Student: What surface does this antibody Fv cover on its target, a flowering-plant MGS-like domain-containing protein?

Target: MLDGCVKNLHPKVHGGILARRNLKHHMEALNEHEIGTIDVVVVNLYPFYDKVSSTSGISFEDGIENIDIGGLAMIRAAAKNHRYVLVKVDPKDYPELLEYLKGNQGDEMFCRKLAWKAFECVASYCSEVSEWLWKQTGVGSIFKGRAS

Starting design: VH: QVQLQQSDAELVKPGASVKISCKASGYTFTDYFIHWAKQKPEQGLEWIGYIDPENGNTKYNEKFKGKATLTADKSSSTAYMQLNSLTSEDSAVYFCKRSPPHHWGQGTTLTVSS VL: DIQMTQSPASLSVSVGETVTITCRASENIDNWLAWYQQKQGKSPQLLVYAADRLADGVPSRFSGSGSGTQYSLKINSLQSEDFGSYYCQHNKGEIRTFGGGTRLEIK

Predicted starting complex, target first:
């Protein structure tokens, strides 16, 4: 659908991520709609600048098509529900992923740390997209000078 | 393989300070909290606090505020616990622990003796 | 702070028996609970996390259960290597509290 752009936005995927496992009416809603829980979300967001700069002569339209929507949405959903959902966004951590899955989601402060790292990743990605779009407007010196 | 290597046993006089180290290896040090616990002879475990090595943030059991200070050195992948104004009540085995997944250091015995 | 009351404080049992150790939290901890085993002279080792999930490598004769404020560790068919001390610990929020411990001794 929409060349795959909405696949990761499907209500069953986000329902499986966002359901708060301690709330009976959330879990009953999942069961009524035959939605399974998703306890681990691993998303590799390819750095936006690396993607658009590695393609010589990329058009504005191709740059737009390279903006990740679904991956960002899943990262944010998992981080929002960090009490019940593990989120990993750095591929350098993948060799340790099995140990994460064995370790557990039974440490609330660790889950908060992962949520913070997930939103930091999203913020960095969106900042790169924003800077690239700013360069496409021709008003670069004004926007370039703003404080972050 | 994950390993937490603690410093050697210490024998110190009352009123002194001591700094116990916990050197981490086999994983990305800044990705996990380091917790510290105390165990007096023939007694149970007491949680002292944790540090996040990534940003230096700490949280302490109220009982140990002012007694213990937790720090971490990213460049050496080493966490530290300093214990101040030592008394005989501070004589114990002290453990560091990565969590999660859980890996414990071997323990450091502290003896405070006049 | 959430208080953890662990019972019994000690238990003398024979190999092959079934043992249950309990922990009561002073308030709801939503299954944020771990069980540790500590053999004499050794560091503690994780047995159970999230109240009812076995840590990797832990024999299936161990099981955790409970919810809210009441939690239990059960050891079926006790083996000689199971003697030692057992501790619960809550990890809800920022503060951690251990239970008082249970010494499991051979009869």
């Amino acid at each position: 659908m929409l060349d795959g752009c909405v696949k990761n936005l499907h209500p069953k995927v986000h329902g499986g991520i966002l359901a708060r496992r301690n709330l009976k009416h959330h879990m009953e809603a999942l069961n009524e709609h035959e939605i399974g829980t998703i306890d681990v979300v691993v998303v590799n967001l390819y750095p936006f600048y690396d993607k658009v700069s590695s393609t010589s002569g990329i058009s504005f339209e191709d740059g737009i098509e390279n903006i990740d929507i679904g991956g960002l949405a899943m990262i944010r959903a998992a981080a929002k529900n960090h009490r019940y959902v593990l989120v990993k966004v750095d591929p350098k951590d993948y060799p340790e992923l099995l140990e994460y899955l064995k370790g557990n989601q039974g440490d609330e402060m660790f889950c908060r740390k992962l949520a913070w790292k997930a939103f930091e990743c999203v913020a960095s990605y969106c900042s790169e997209v924003s800077e690239w779009l700013w360069k496409q407007t021709g008003v670069g010196s004004i926007f370039k000078g703003r404080a972050s | 393989q994950v390993q937490l290597q603690q410093s050697d046993a210490e024998l110190v006089k009352p009123g002194a300070s001591v700094k116990i180290s916990c050197k981490a290896s086999g994983y990305t040090f800044t990705d996990y909290f380091i917790h510290w616990a105390k165990q007096k002879p023939e007694q149970g475990l007491e949680w002292i606090g944790y540090i996040d090595p990534e940003n230096g943030n700490t949280k302490y059991n109220e009982k140990f505020k002012g007694k213990a200070t937790l720090t971490a050195d990213k460049s050496s992948s080493t966490a530290y616990m300093q214990l101040n104004s030592l008394t005989s009540e501070d004589s114990a085995v002290y453990f560091c622990k990565r969590s999660p997944p859980h890996h414990w250091g071997q323990g450091t015995t502290l003896t405070v003796s006049s | 702070d959430i208080q953890m009351t662990q019972s019994p404080a000690s238990l003398s049992v024979s190999v092959g028996e079934t043992v249950t150790i309990t922990c009561r939290a002073s308030e709801n901890i939503d299954n944020w609970l771990a069980w540790y085993q500590q053999k004499q002279g050794k560091s503690p080792q994780l047995l159970v996390y999230a109240a009812d999930r076995l840590a990797d490598g832990v024999p299936s004769r161990f099981s955790g259960s409970g919810s809210g404020t009441q939690y239990s560790l059960k050891i079926n068919s006790l083996q000689s290597e199971d003697f030692g001390s057992y501790y619960c610990q809550h990890n809800k929020g920022e503060i951690r509290t251990f239970g008082g411990g249970t010494r499991l001794e051979i009869k």

Tutor: Mainly two charge-rich helical stretches and the loop between them, from Asp93 to Lys117, plus Arg83. Numbering is sequential along each chain; binder residues are marked heavy or light, and the rest are the target's. The structures are models, so every effect on binding is a prediction.

Student: Does the variant with heavy G26N and E54T improve binding?

Tutor: No, predicted binding is about the same, so neither swap stays. Heavy position 26 makes no steady contact either way. Heavy Thr54 trades glutamate's salt bridges with Lys113 and Lys117 for a hydrogen bond to Lys113, suggesting that charge is dispensable.

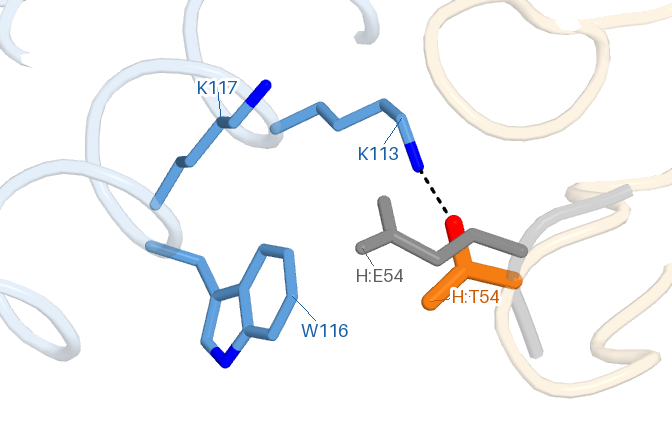
Heavy E54T beside Lys113, Trp116 and Lys117, with the old side chain gray, the new orange and target residues blue. Dashes in these pictures mark polar contacts in a single prediction; a bond that most other predictions lack is treated as absent in the text.

Student: Do heavy D31K and light A55D strengthen the hold?

Tutor: Yes, modelled binding strengthens, and this becomes the working design. Heavy Asp31 pairs with Lys117 but sits near the like-charged Asp93 and Glu96; lysine instead bridges to Asp93. Light Asp55 reaches Lys102, where alanine has no steady contact. Both complement local charges, so either could be responsible.

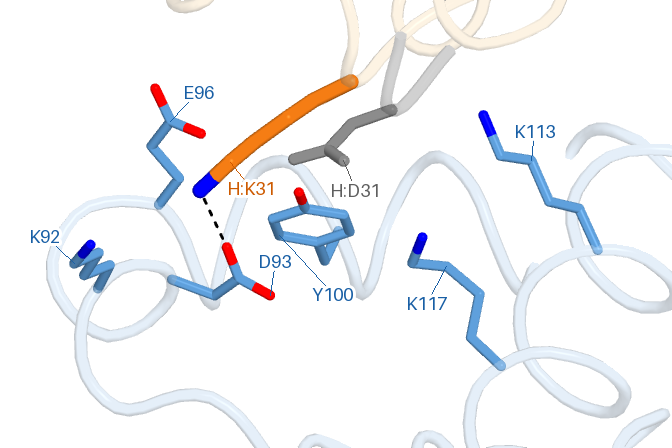
Heavy D31K near Asp93, Glu96 and Lys117.

Student: Are light W32N, E94I and R96K harmful or helpful?

Tutor: Very harmful in the prediction, which finds no reliable complex. In the working design, light Trp32 lies against Arg83 and the Gln105–Glu108 stretch, light Glu94 touches Met109, and light Arg96 pairs with Asp107. Losing the broad ring may matter, but the swaps are untested separately.

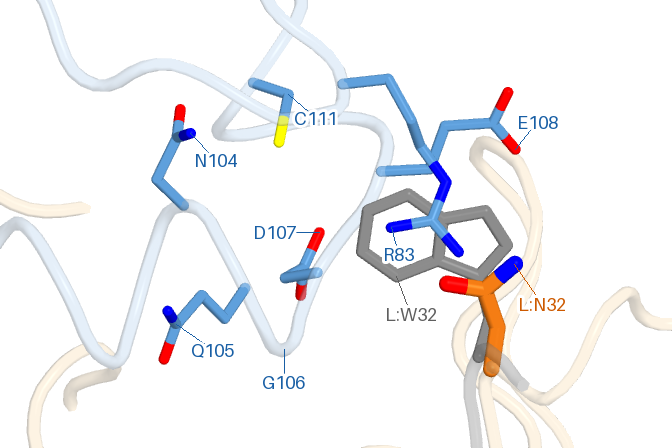
Light W32N, overlaid on the earlier pose, near Arg83 and Gln105–Glu108.

Student: Is heavy F33W an improvement?

Tutor: No, a large predicted regression, with no dependable pose. Heavy Phe33 in CDR-H1 rests on Met109, Phe110 and Lys113, and tryptophan is probably too bulky for that greasy patch.

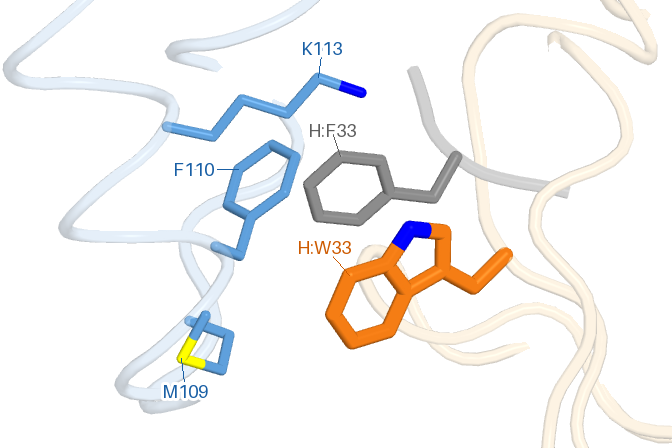
Heavy F33W beside Met109, Phe110 and Lys113.

Student: Do heavy D52S and E54L with light D55E tighten binding?

Tutor: No, computed binding is far weaker and the placement uncertain. The heavy swaps remove both acids facing Lys113, while the light swap lengthens a partner of Lys102. Losing heavy Glu54 is tolerated earlier, so losing the pair may be the trouble.

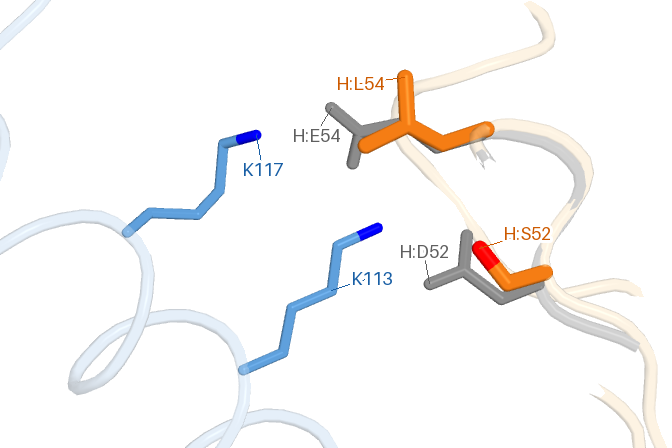
Heavy D52S and E54L, overlaid on the earlier pose, near Lys113 and Lys117.

Student: Do heavy K31N and P100Y hurt or help?

Tutor: They are predicted to hurt badly. Heavy Asn31 replaces the Asp93 salt bridge with hydrogen bonds to Asp93 and Tyr100. Heavy Pro100 nestles against Gly103, Asp107 and Phe110, whereas tyrosine only grazes the loop, perhaps because a compact residue fits better.

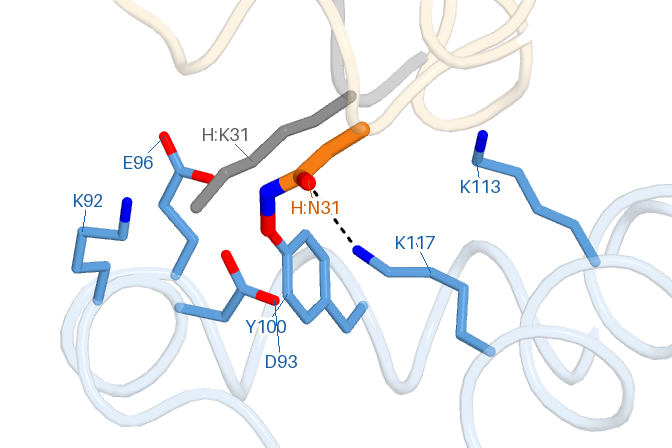
Heavy K31N near Asp93 and Tyr100.

Student: Does combining heavy P101R with light Y49R and E94Q improve things?

Tutor: Yes, a predicted improvement, and all three join the working design. Heavy Arg101 adds a salt bridge to proline's contact with Glu99, despite nearby Lys102. At light framework position 49, tyrosine leans on Lys102, while arginine hydrogen-bonds to the Lys102 and Asn104 backbone. Light Gln94 still touches Met109. The arginines plausibly suit these acidic and backbone oxygens, though neither is isolated.

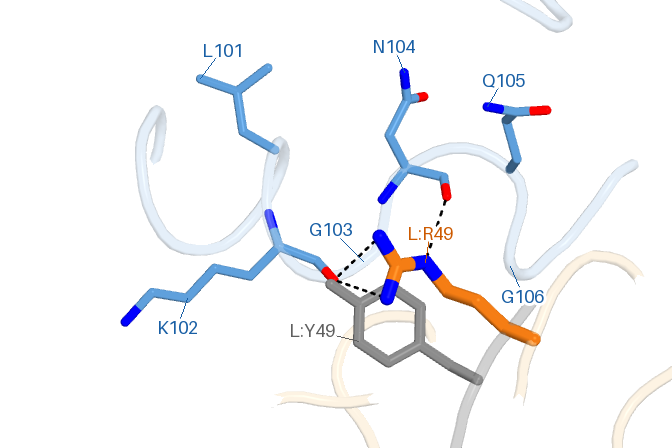
Light Y49R along Lys102, Gly103, Asn104 and Gly106.

Student: Do heavy T28S with light D56E and G93A strengthen binding?

Tutor: No, expected binding falls sharply, with no trustworthy pose. Heavy Thr28 only brushes Glu96, light Asp56 pairs with Lys102, and the light Gly93 backbone bonds to Glu108. An added methyl might disturb that bond, but the contacts single out no cause.

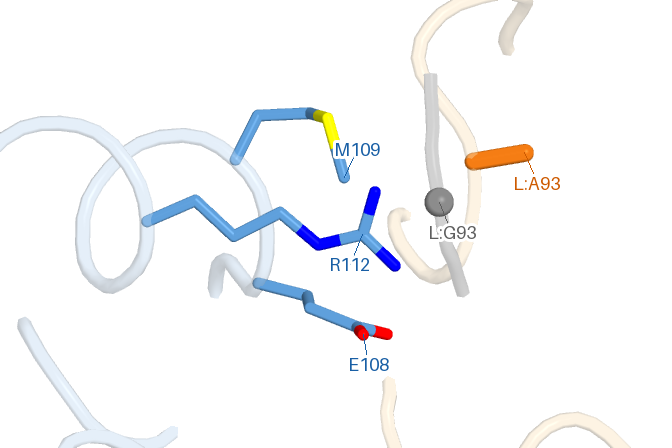
Light G93A near Glu108, Met109 and Arg112.

Student: Are heavy S99Q and R101Q with light A50S harmful or helpful?

Tutor: Strongly harmful, as modelled. Heavy Gln99 keeps serine's bond to Asp107, and light Ser50 trades packing on Gln105 for hydrogen bonds to the loop backbone. However, heavy Gln101 loses the Glu99 salt bridge, and heavy His35 releases Asp107. Neutral bonds may not replace the charge pair.

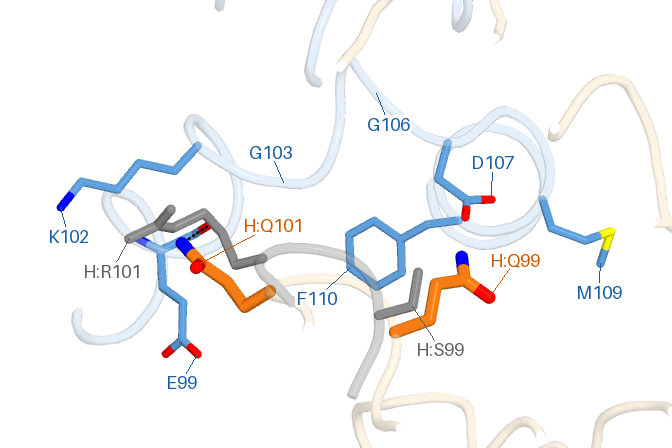
Heavy S99Q and R101Q near Glu99 and Asp107.

Student: Are heavy F33S and R101I with light R49F an improvement?

Tutor: No, a severe predicted regression without a credible pose. The ring on Met109 and Phe110 goes, along with the side chains bonding to Glu99 and the loop backbone. Any of these losses could contribute.

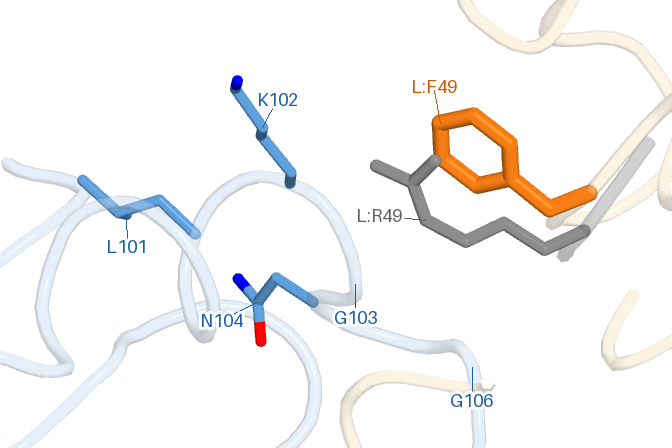
Light R49F, overlaid on the earlier pose, near Lys102, Gly103 and Asn104.

Student: Do light R49A, A50G and R53Y firm up the hold?

Tutor: No, the modelled hold is much weaker. Light Tyr53 settles on Gln105, which arginine only skims, but light Gly50 loses that contact. Light Ala49 cannot make arginine's backbone bonds, a likely cost.

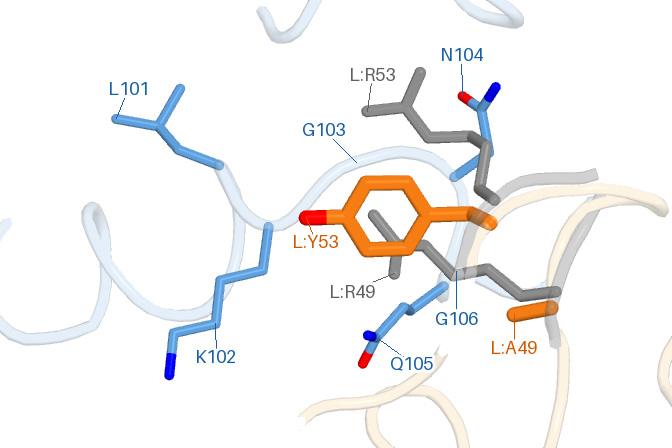
Light R49A and R53Y along Lys102–Gly106.

Student: Do heavy K31D and light W32K hurt or help?

Tutor: They hurt greatly in the prediction, leaving the placement unresolved. An acid returns beside Asp93, and the ring on Arg83, Gln105 and Glu108 disappears. The starting design docks with heavy Asp31, so suspicion leans toward losing light Trp32.

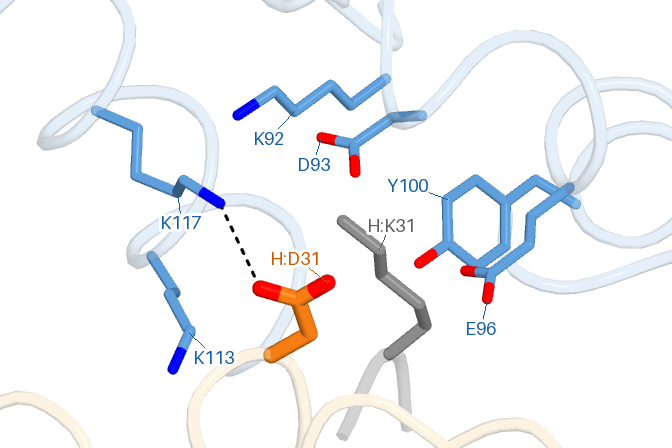
Heavy K31D near Asp93, Glu96 and Lys117.

Student: Do heavy T28W and F33Y improve the design?

Tutor: No, it is predicted to be far worse, with no reliable pose. Tyrosine's hydroxyl may crowd the Met109–Phe110 patch, although tryptophan replacing the lightly engaged heavy Thr28 could also interfere.

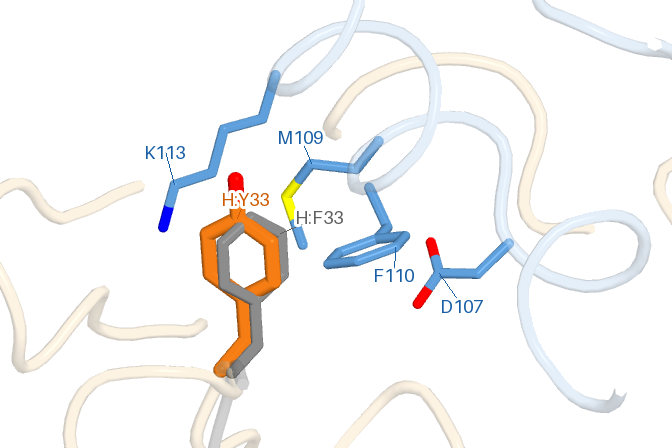
Heavy F33Y beside Asp107, Met109, Phe110 and Lys113.

Student: Do light R49H and Q94S strengthen binding?

Tutor: No, computed binding weakens. Light Ser94 keeps the Met109 contact, but light His49 only skims the loop, probably too short to reproduce arginine's backbone bonds. Heavy Glu54 also loses Lys117.

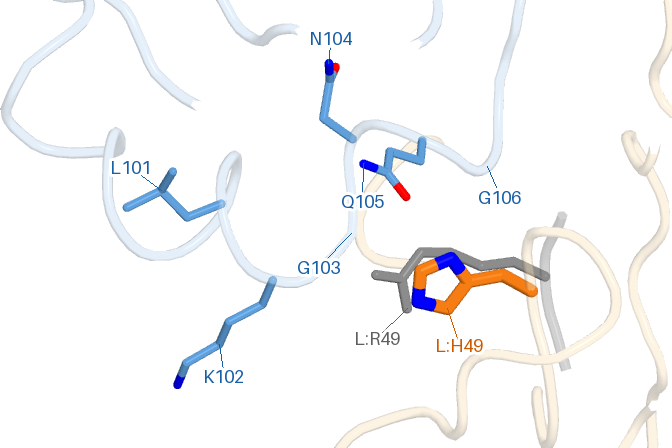
Light R49H along Lys102–Gly106.

Student: Is heavy F33G harmful or helpful?

Tutor: Very harmful by prediction, with no convincing complex. Glycine removes the ring covering Asp107, Met109, Phe110 and Lys113. Since tryptophan also fares badly, this site appears to need a close fit.

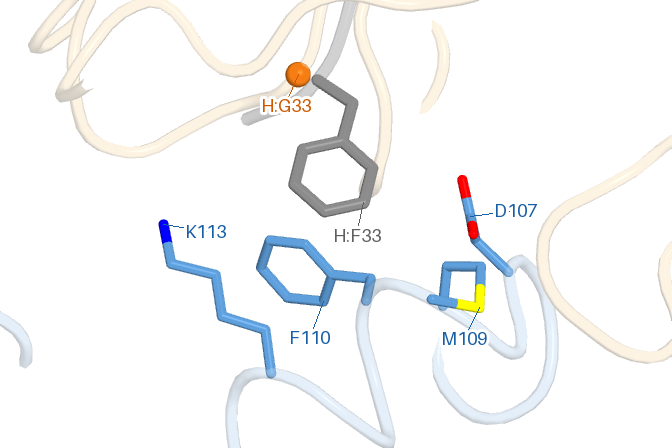
Heavy F33G, overlaid on the earlier pose, near Met109, Phe110 and Lys113.

Student: Is heavy Y32W an improvement?

Tutor: Yes, a predicted improvement, and it is kept. Like tyrosine, tryptophan hydrogen-bonds to Glu96 and lies against Glu96, Glu99 and Tyr100, so its own contacts don't explain the gain. The larger ring may settle its neighbors: heavy Thr28 gains a bond to Glu96, and heavy Lys31 a salt bridge with Asp90.

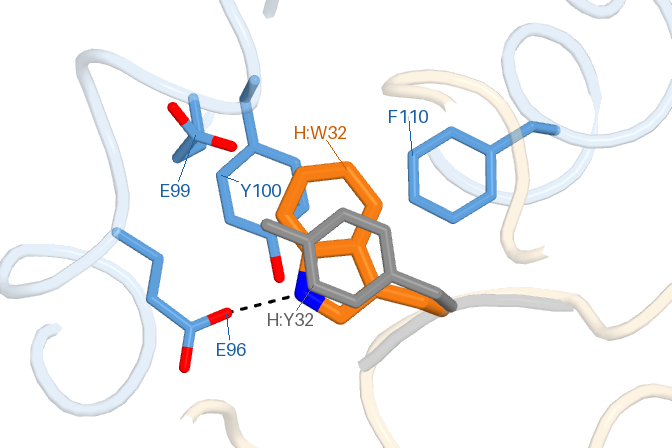
Heavy Y32W beside Glu96, Glu99 and Tyr100.

Student: Which design is best overall?

Tutor: This one, with heavy D31K, Y32W and P101R and light Y49R, A55D and E94Q. Its predicted binding is far better than the start's, and its modelled interface is confident, although light Asp55 no longer shows a steady contact.

Final design: VH: QVQLQQSDAELVKPGASVKISCKASGYTFTKWFIHWAKQKPEQGLEWIGYIDPENGNTKYNEKFKGKATLTADKSSSTAYMQLNSLTSEDSAVYFCKRSPRHHWGQGTTLTVSS VL: DIQMTQSPASLSVSVGETVTITCRASENIDNWLAWYQQKQGKSPQLLVRAADRLDDGVPSRFSGSGSGTQYSLKINSLQSEDFGSYYCQHNKGQIRTFGGGTRLEIK

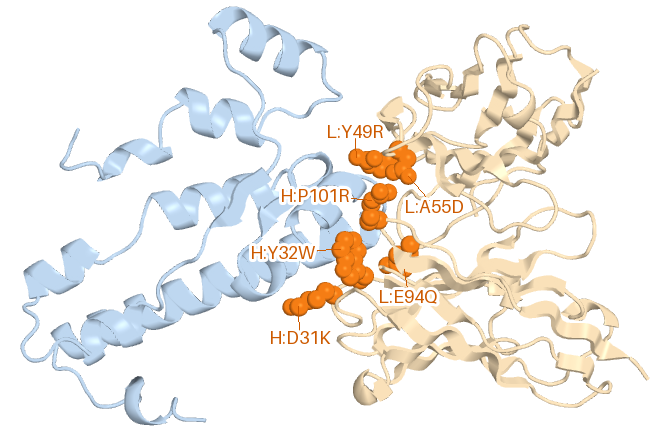
The final complex, with the target pale blue, the binder pale orange and side chains differing from the start as orange spheres.

Student: What does this target want from a binder?

Tutor: The predictions favor phenylalanine at heavy 33 on Met109 and Phe110, and tryptophan at heavy 32 along Glu96–Tyr100. Single swaps support both.

Combined swaps suggest the rest: lysine at heavy 31 for Asp90 and Asp93, arginine at heavy 101 for Glu99, and arginine at light 49 for the loop backbone. They also favor keeping light Trp32 and compact heavy Pro100, with heavy Asp52 facing Lys113, light Asp56 facing Lys102 and light Arg96 facing Asp107. Avoid resizing heavy Phe33, shortening light Arg49, replacing light Trp32 or removing both acids beside Lys113.